The starting design was a 65-residue minibinder against a bacterial carrier domain-containing protein.

Target sequence: MDTDLNNISVKIKRELSDFLGIDMEDVDDETSLKEDLHMDPASITDYIEILSKAGFDTDRLDLTEIETFGDLLEALSSHT

Starting binder sequence: GPPRLESRAEIIAWARENAPDMPDYAAGYLLQYGLAEGLSAEELVRRSSPRYADVIVRYYERLAA

The binder's second helix laid Y25, A26, Y29, L30 and Y33 across a target surface that included P41, I44, T45, I48 and L63. Around this patch, binder R8 and R51 paired with acidic target side chains, and binder R47 made a backbone hydrogen bond. Nothing was measured in the laboratory: all structures and effects on binding were predicted by a model. Each trial made one substitution in the reference, meaning the best design up to that point.

## Trial 1: R8->E

Binder R8, in the first helix, packed and formed a salt bridge with target D62, and hydrogen-bonded to the backbone of L61. Predicted binding deteriorated after R8->E. The variant could not be placed reliably, but an acid facing D62 would be expected to turn attraction into repulsion.

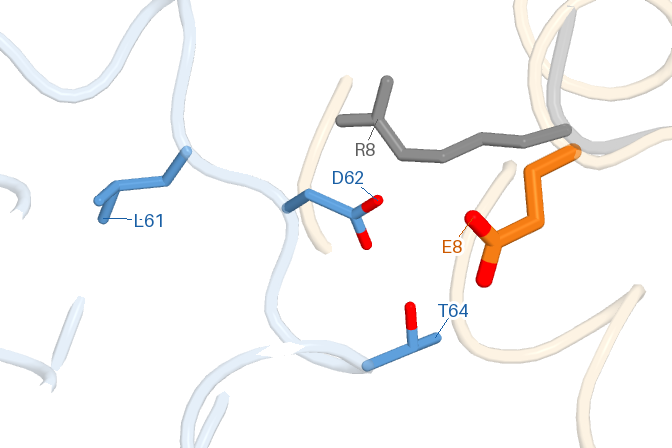
R8->E laid onto the earlier pose, with the old side chain gray, the new one orange, and target L61, D62 and T64 blue. Only one of the repeated predictions is pictured each time, with dashes for its possible hydrogen bonds; a bond that most other predictions lack is treated as absent in the text.

## Trial 2: Y25->K

Binder Y25 lay against target T45, I48, T58 and L63 and hydrogen-bonded to the backbone of E49. Against the reference, the Y25->K variant lost on predicted affinity. Its pose was uncertain; a flexible, charged lysine probably covered this partly nonpolar surface less well than a ring.

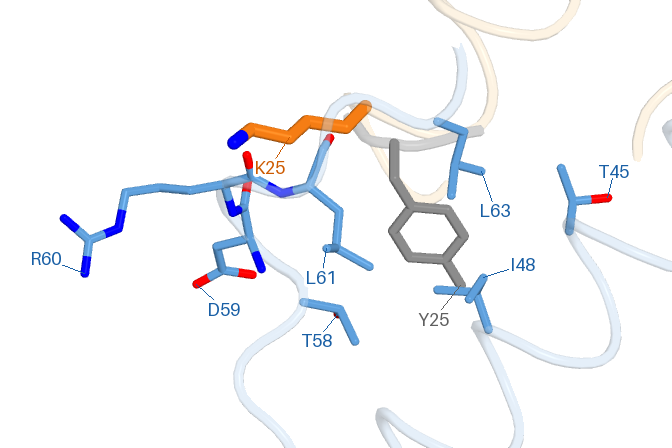
Y25->K laid onto the earlier pose, near target T45, I48, T58 and L63.

## Trial 3: S48->Y

Binder S48, in a loop, only grazed target A42. Following S48->Y, the binder was predicted to bind more weakly. No dependable pose emerged, though the loop may have lacked room for a bulky ring.

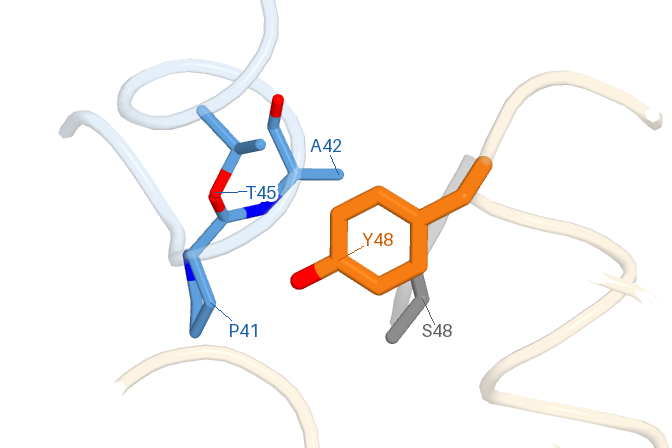
S48->Y with target P41, A42 and T45.

## Trial 4: R51->A

Binder R51, in the fourth helix, formed salt bridges with target D46 and E49. Per the model, R51->A probably left affinity about the same, and the reference was retained. Alanine made no lasting contact, suggesting that the bridges contributed little overall, as often happens when water competes for charged groups.

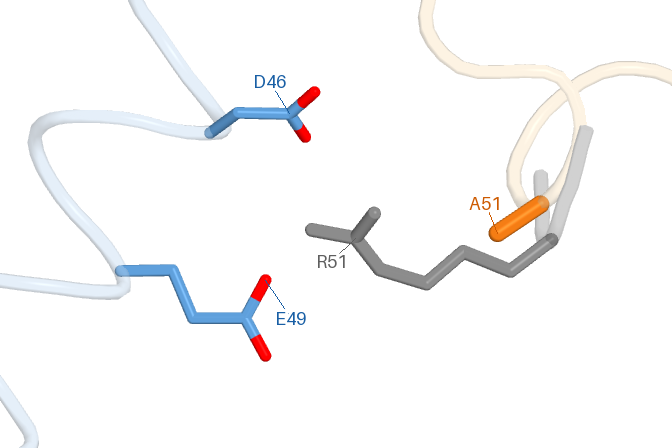
R51->A with target D46 and E49.

## Trial 5: Y25->I

Isoleucine replaced the binder tyrosine that lay on target T45, I48, T58 and L63. Modelled binding deteriorated sharply after Y25->I, and the complex could not be placed with confidence. Taken with the lysine result, this suggested that the site needed tyrosine's flat ring, its hydrogen bond to target E49, or both, beyond hydrophobicity alone.

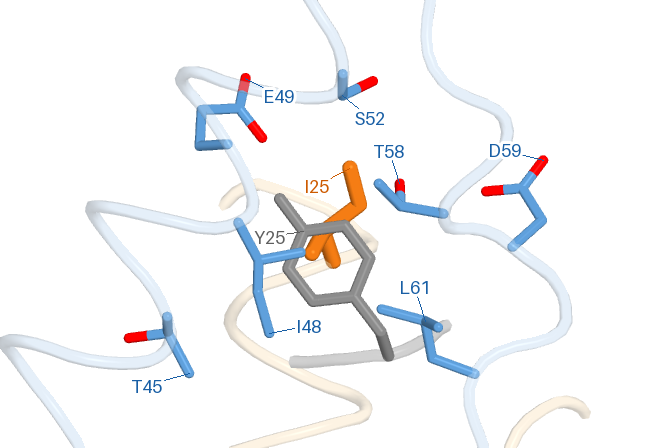
Y25->I with target residues including T45, I48, E49 and T58.

## Trial 6: Y33->I

Binder Y33, in the second helix, rested on target P41. Against the reference, the Y33->I variant won on predicted affinity by a wide margin and became the new reference. Isoleucine touched the same proline, so the contacts alone did not explain the gain. A compact aliphatic side chain may simply have fitted that small nonpolar ring better.

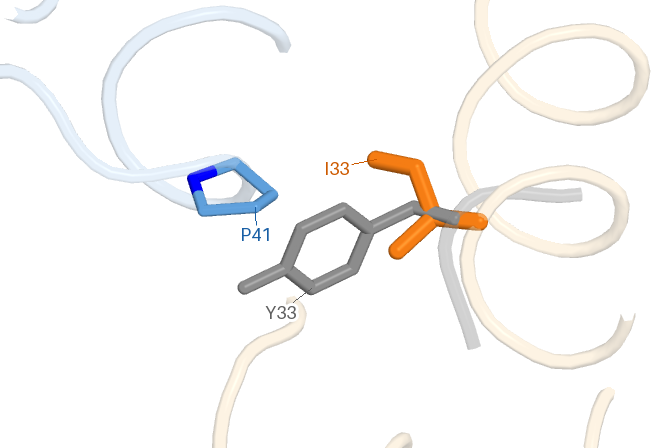
Y33->I with target P41.

## Trial 7: L30->P

Binder L30 sat against target P41 and T45. Following L30->P, the binder was predicted to bind far more weakly, with no trustworthy pose. Proline lacks the backbone NH that helical hydrogen bonding requires, so it probably distorted the main contact helix as well as removing leucine's packing.

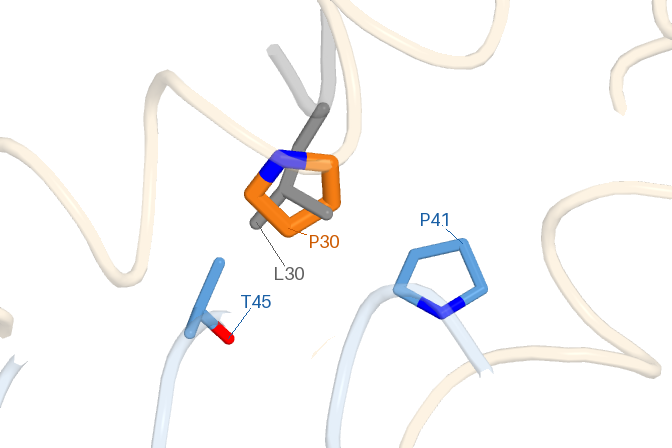
L30->P with target P41 and T45.

## Trial 8: R8->E

Binder R8, the partner of target L61 and D62, was changed to glutamate in the reference that now carried I33. Per the model, R8->E probably lowered affinity greatly. Glutamate held no stable contact with the target, pointing to the lost salt bridge and hydrogen bond as the likely cost.

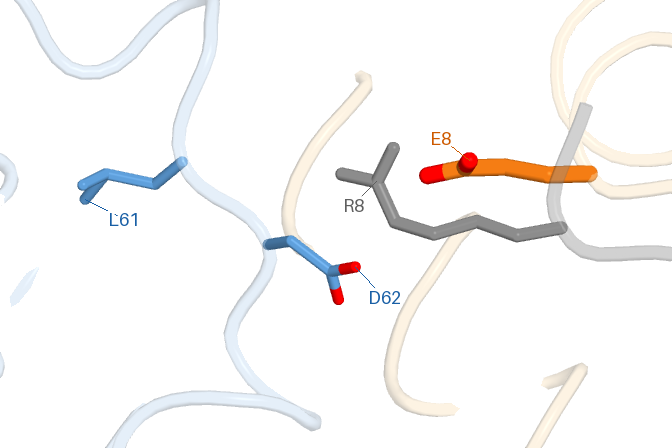
R8->E with target L61 and D62.

## Trial 9: G1->M

G1, at the binder's N-terminus, had no persistent contact with the target. Computed binding deteriorated after G1->M. Methionine made none either, although binder R47 gained packing against target P41. These contacts did not account for the decline.

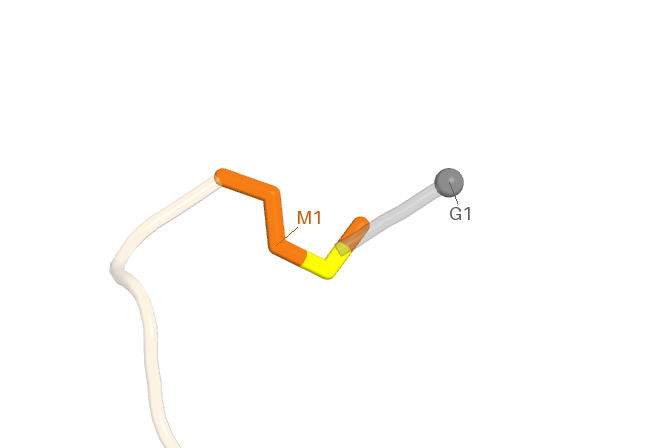
G1->M with the old binder laid onto the new pose and no target residue close enough to draw.

## Trial 10: R51->Y

Tyrosine replaced the binder arginine that bridged target D46 and E49. Against the reference, the R51->Y variant lost heavily on predicted affinity, and its placement was unreliable. Because alanine had been tolerated here, albeit in the starting design, a rigid ring beside the acidic pair was a likelier cause than the missing charge.

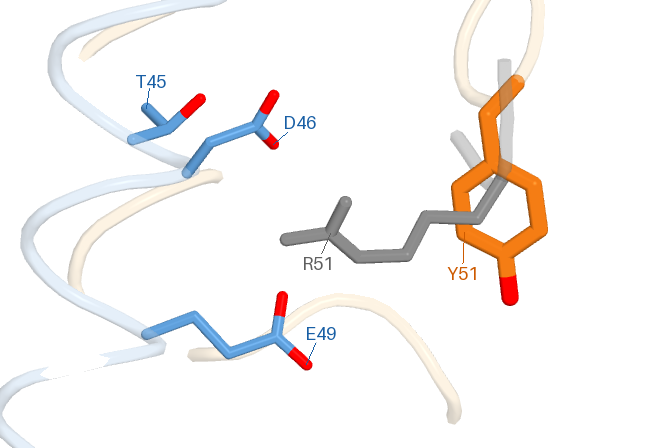
R51->Y with target T45, D46 and E49.

## Trial 11: Y29->W

Binder Y29 nestled among target P41, I44, T45, L63 and T64. Following Y29->W, the binder was expected to bind much more weakly. The model settled on no convincing pose; the larger indole plausibly overfilled a site that accommodated tyrosine.

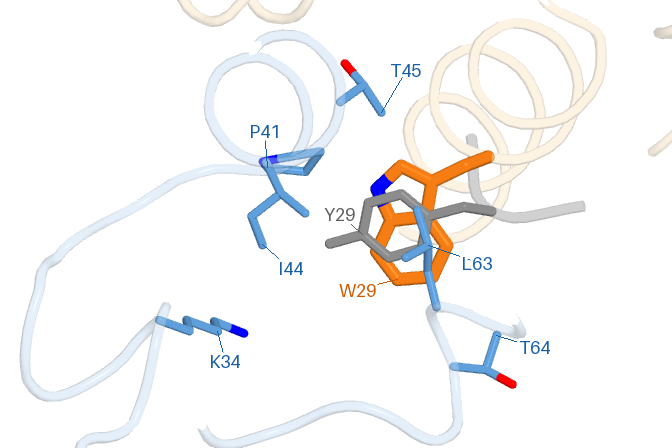
Y29->W with target residues including P41, I44, T45, L63 and T64.

## Trial 12: A36->L

Binder A36, in the second helix, made no consistent contact with the target. Per the model, A36->L probably boosted affinity, and it was carried forward alongside I33. Leucine also stayed clear of the target, but binder Y25 regained the packing on target T45 seen in the starting design, and binder R47 settled against target P41. The benefit was presumably indirect, perhaps through firmer packing within the binder.

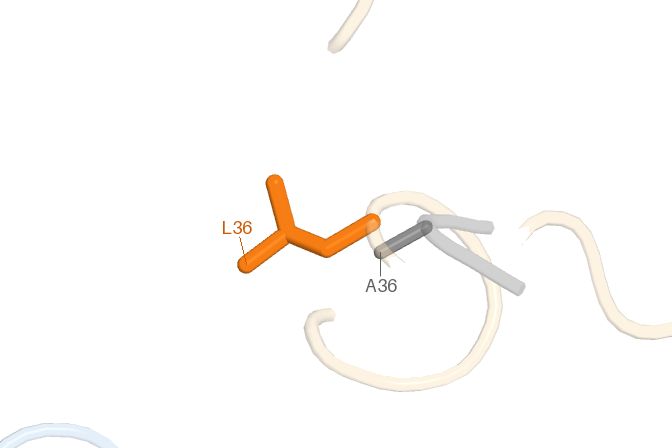
A36->L, with no target residue near enough to be shown.

## Trial 13: R47->E

Binder R47, in the third helix, leaned on target P41 and shared a backbone-to-backbone hydrogen bond with A42. Predicted binding deteriorated severely after R47->E. Glutamate kept both contacts but brought its negative charge close to target D40, while binder Y25 lost its packing on target T45. Repulsion was the likely cause: a residue that bonds through its backbone still needs a compatible side chain.

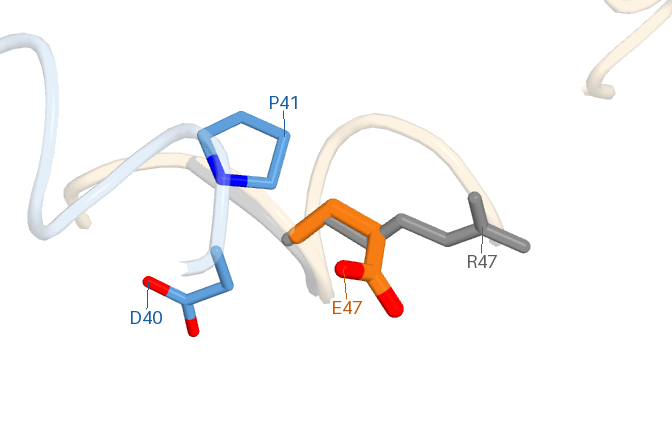
R47->E with target D40 and P41.

## Trial 14: R8->T

A short, neutral threonine replaced the binder arginine that reached target L61 and D62. Against the reference, the R8->T variant lost by a large margin on computed affinity. Threonine formed no lasting target contact. Since it added no negative charge, losing arginine's interactions appeared costly even without repulsion.

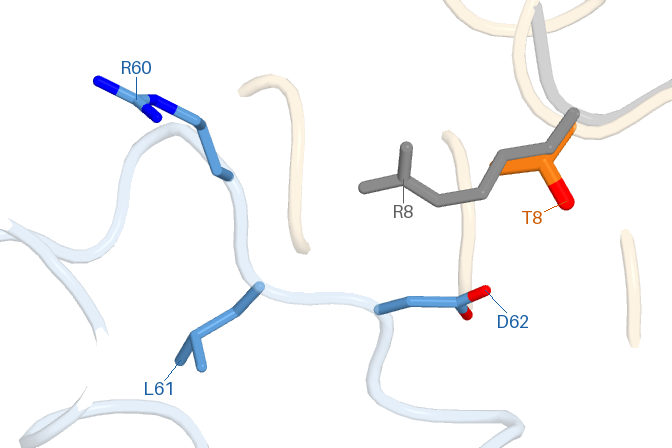
R8->T with target R60, L61 and D62.

## Trial 15: S49->P

Binder S49, in the loop between the third and fourth helices, only brushed target A42 and D46. Following S49->P, the binder was predicted to bind more strongly, and this variant became the reference. Proline packed against target A42 and T45, while binder Y25, Y29 and L30 gave up their packing on T45. Its ring probably supplied a nonpolar contact and stiffened the loop, a constraint that can help there even though it tends to disrupt a helix.

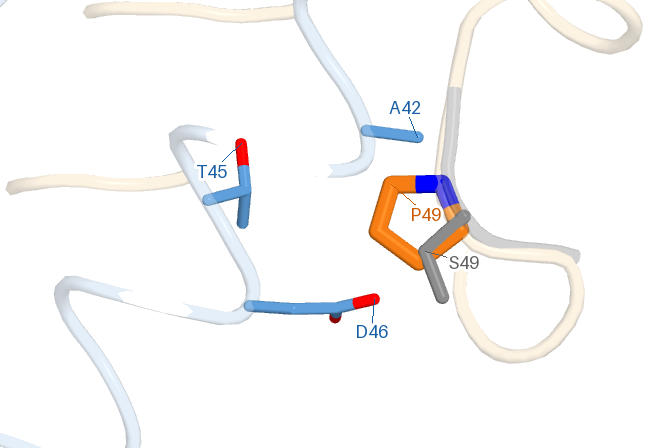
S49->P with target A42, T45 and D46.

## Trial 16: G1->M

The binder's terminal glycine, still without a stable target contact, was changed to methionine in the updated reference. Per the model, G1->M probably lowered affinity substantially. Methionine again did not engage the target, leaving the loss unexplained by contacts.

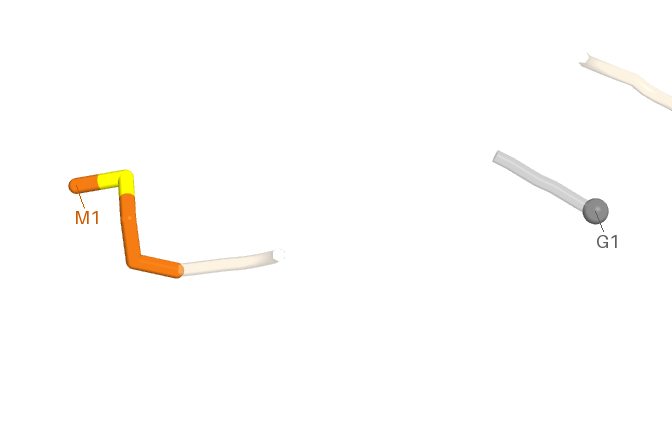
G1->M with the old binder overlaid on the new pose and no target residue within drawing range.

## Trial 17: R8->E

Binder R8 still engaged target L61 and D62 when glutamate was tried alongside I33, L36 and P49. Modelled binding deteriorated after R8->E, so the reference stood. The new carboxylate lay close to that of target D62, probably adding repulsion to the loss of arginine's contacts.

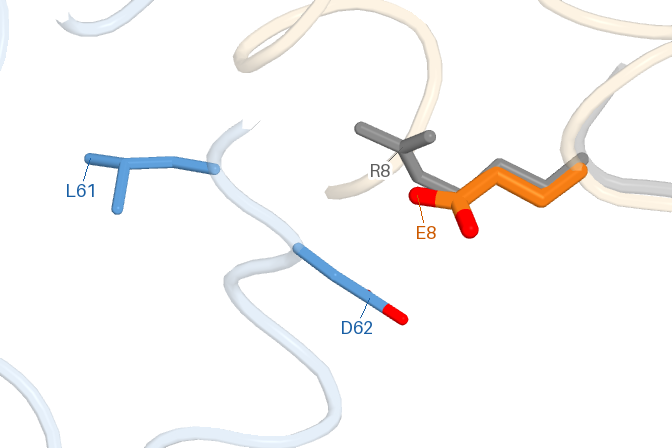
R8->E beside target L61 and D62.

## The resulting design and the target's preferences

The best design overall carried Y33->I/A36->L/S49->P. It ranked far above the starting design in predicted binding, and its interface was modelled with confidence.

Final binder sequence: GPPRLESRAEIIAWARENAPDMPDYAAGYLLQIGLLEGLSAEELVRRSPPRYADVIVRYYERLAA

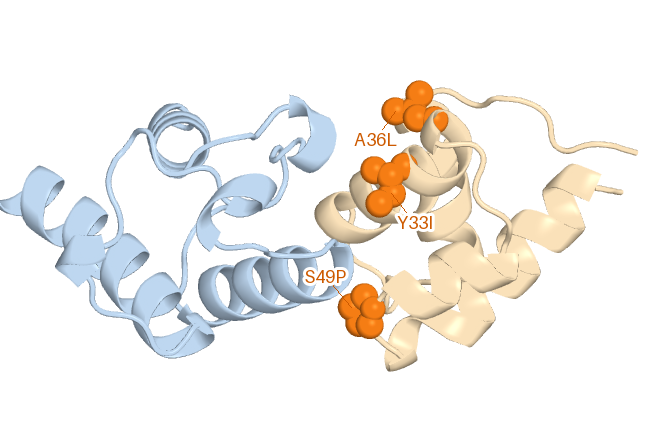
The whole final complex, with the target pale blue, the binder pale orange and the side chains that differ from the start as orange spheres.

The predictions favored a binder helix with closely fitted side chains over the target's P41, I44, I48 and L63. That meant tyrosine at binder position 25, for packing and a hydrogen bond to the backbone of target E49, tyrosine at 29, and aliphatic L30 and I33 against target P41. Binder Q32 also touched target T64 in the final complex, but was never varied. Proline was preferred in the loop at binder position 49, against target A42 and T45, and leucine at 36 seemed to help indirectly.

Near the target's acidic residues, the predictions favored arginine at binder position 8, facing target D62 and the L61 backbone, and arginine over glutamate at 47, near target D40. The salt bridges of binder R51 appeared less important, since alanine was comparable in the starting design.

The predictions argued against acids at binder positions 8 and 47, threonine at 8, lysine or isoleucine at 25, a larger ring at 29, tyrosine at 48 or 51, and proline within the contact helix at 30. They also disfavored methionine at position 1, for reasons the interface did not reveal.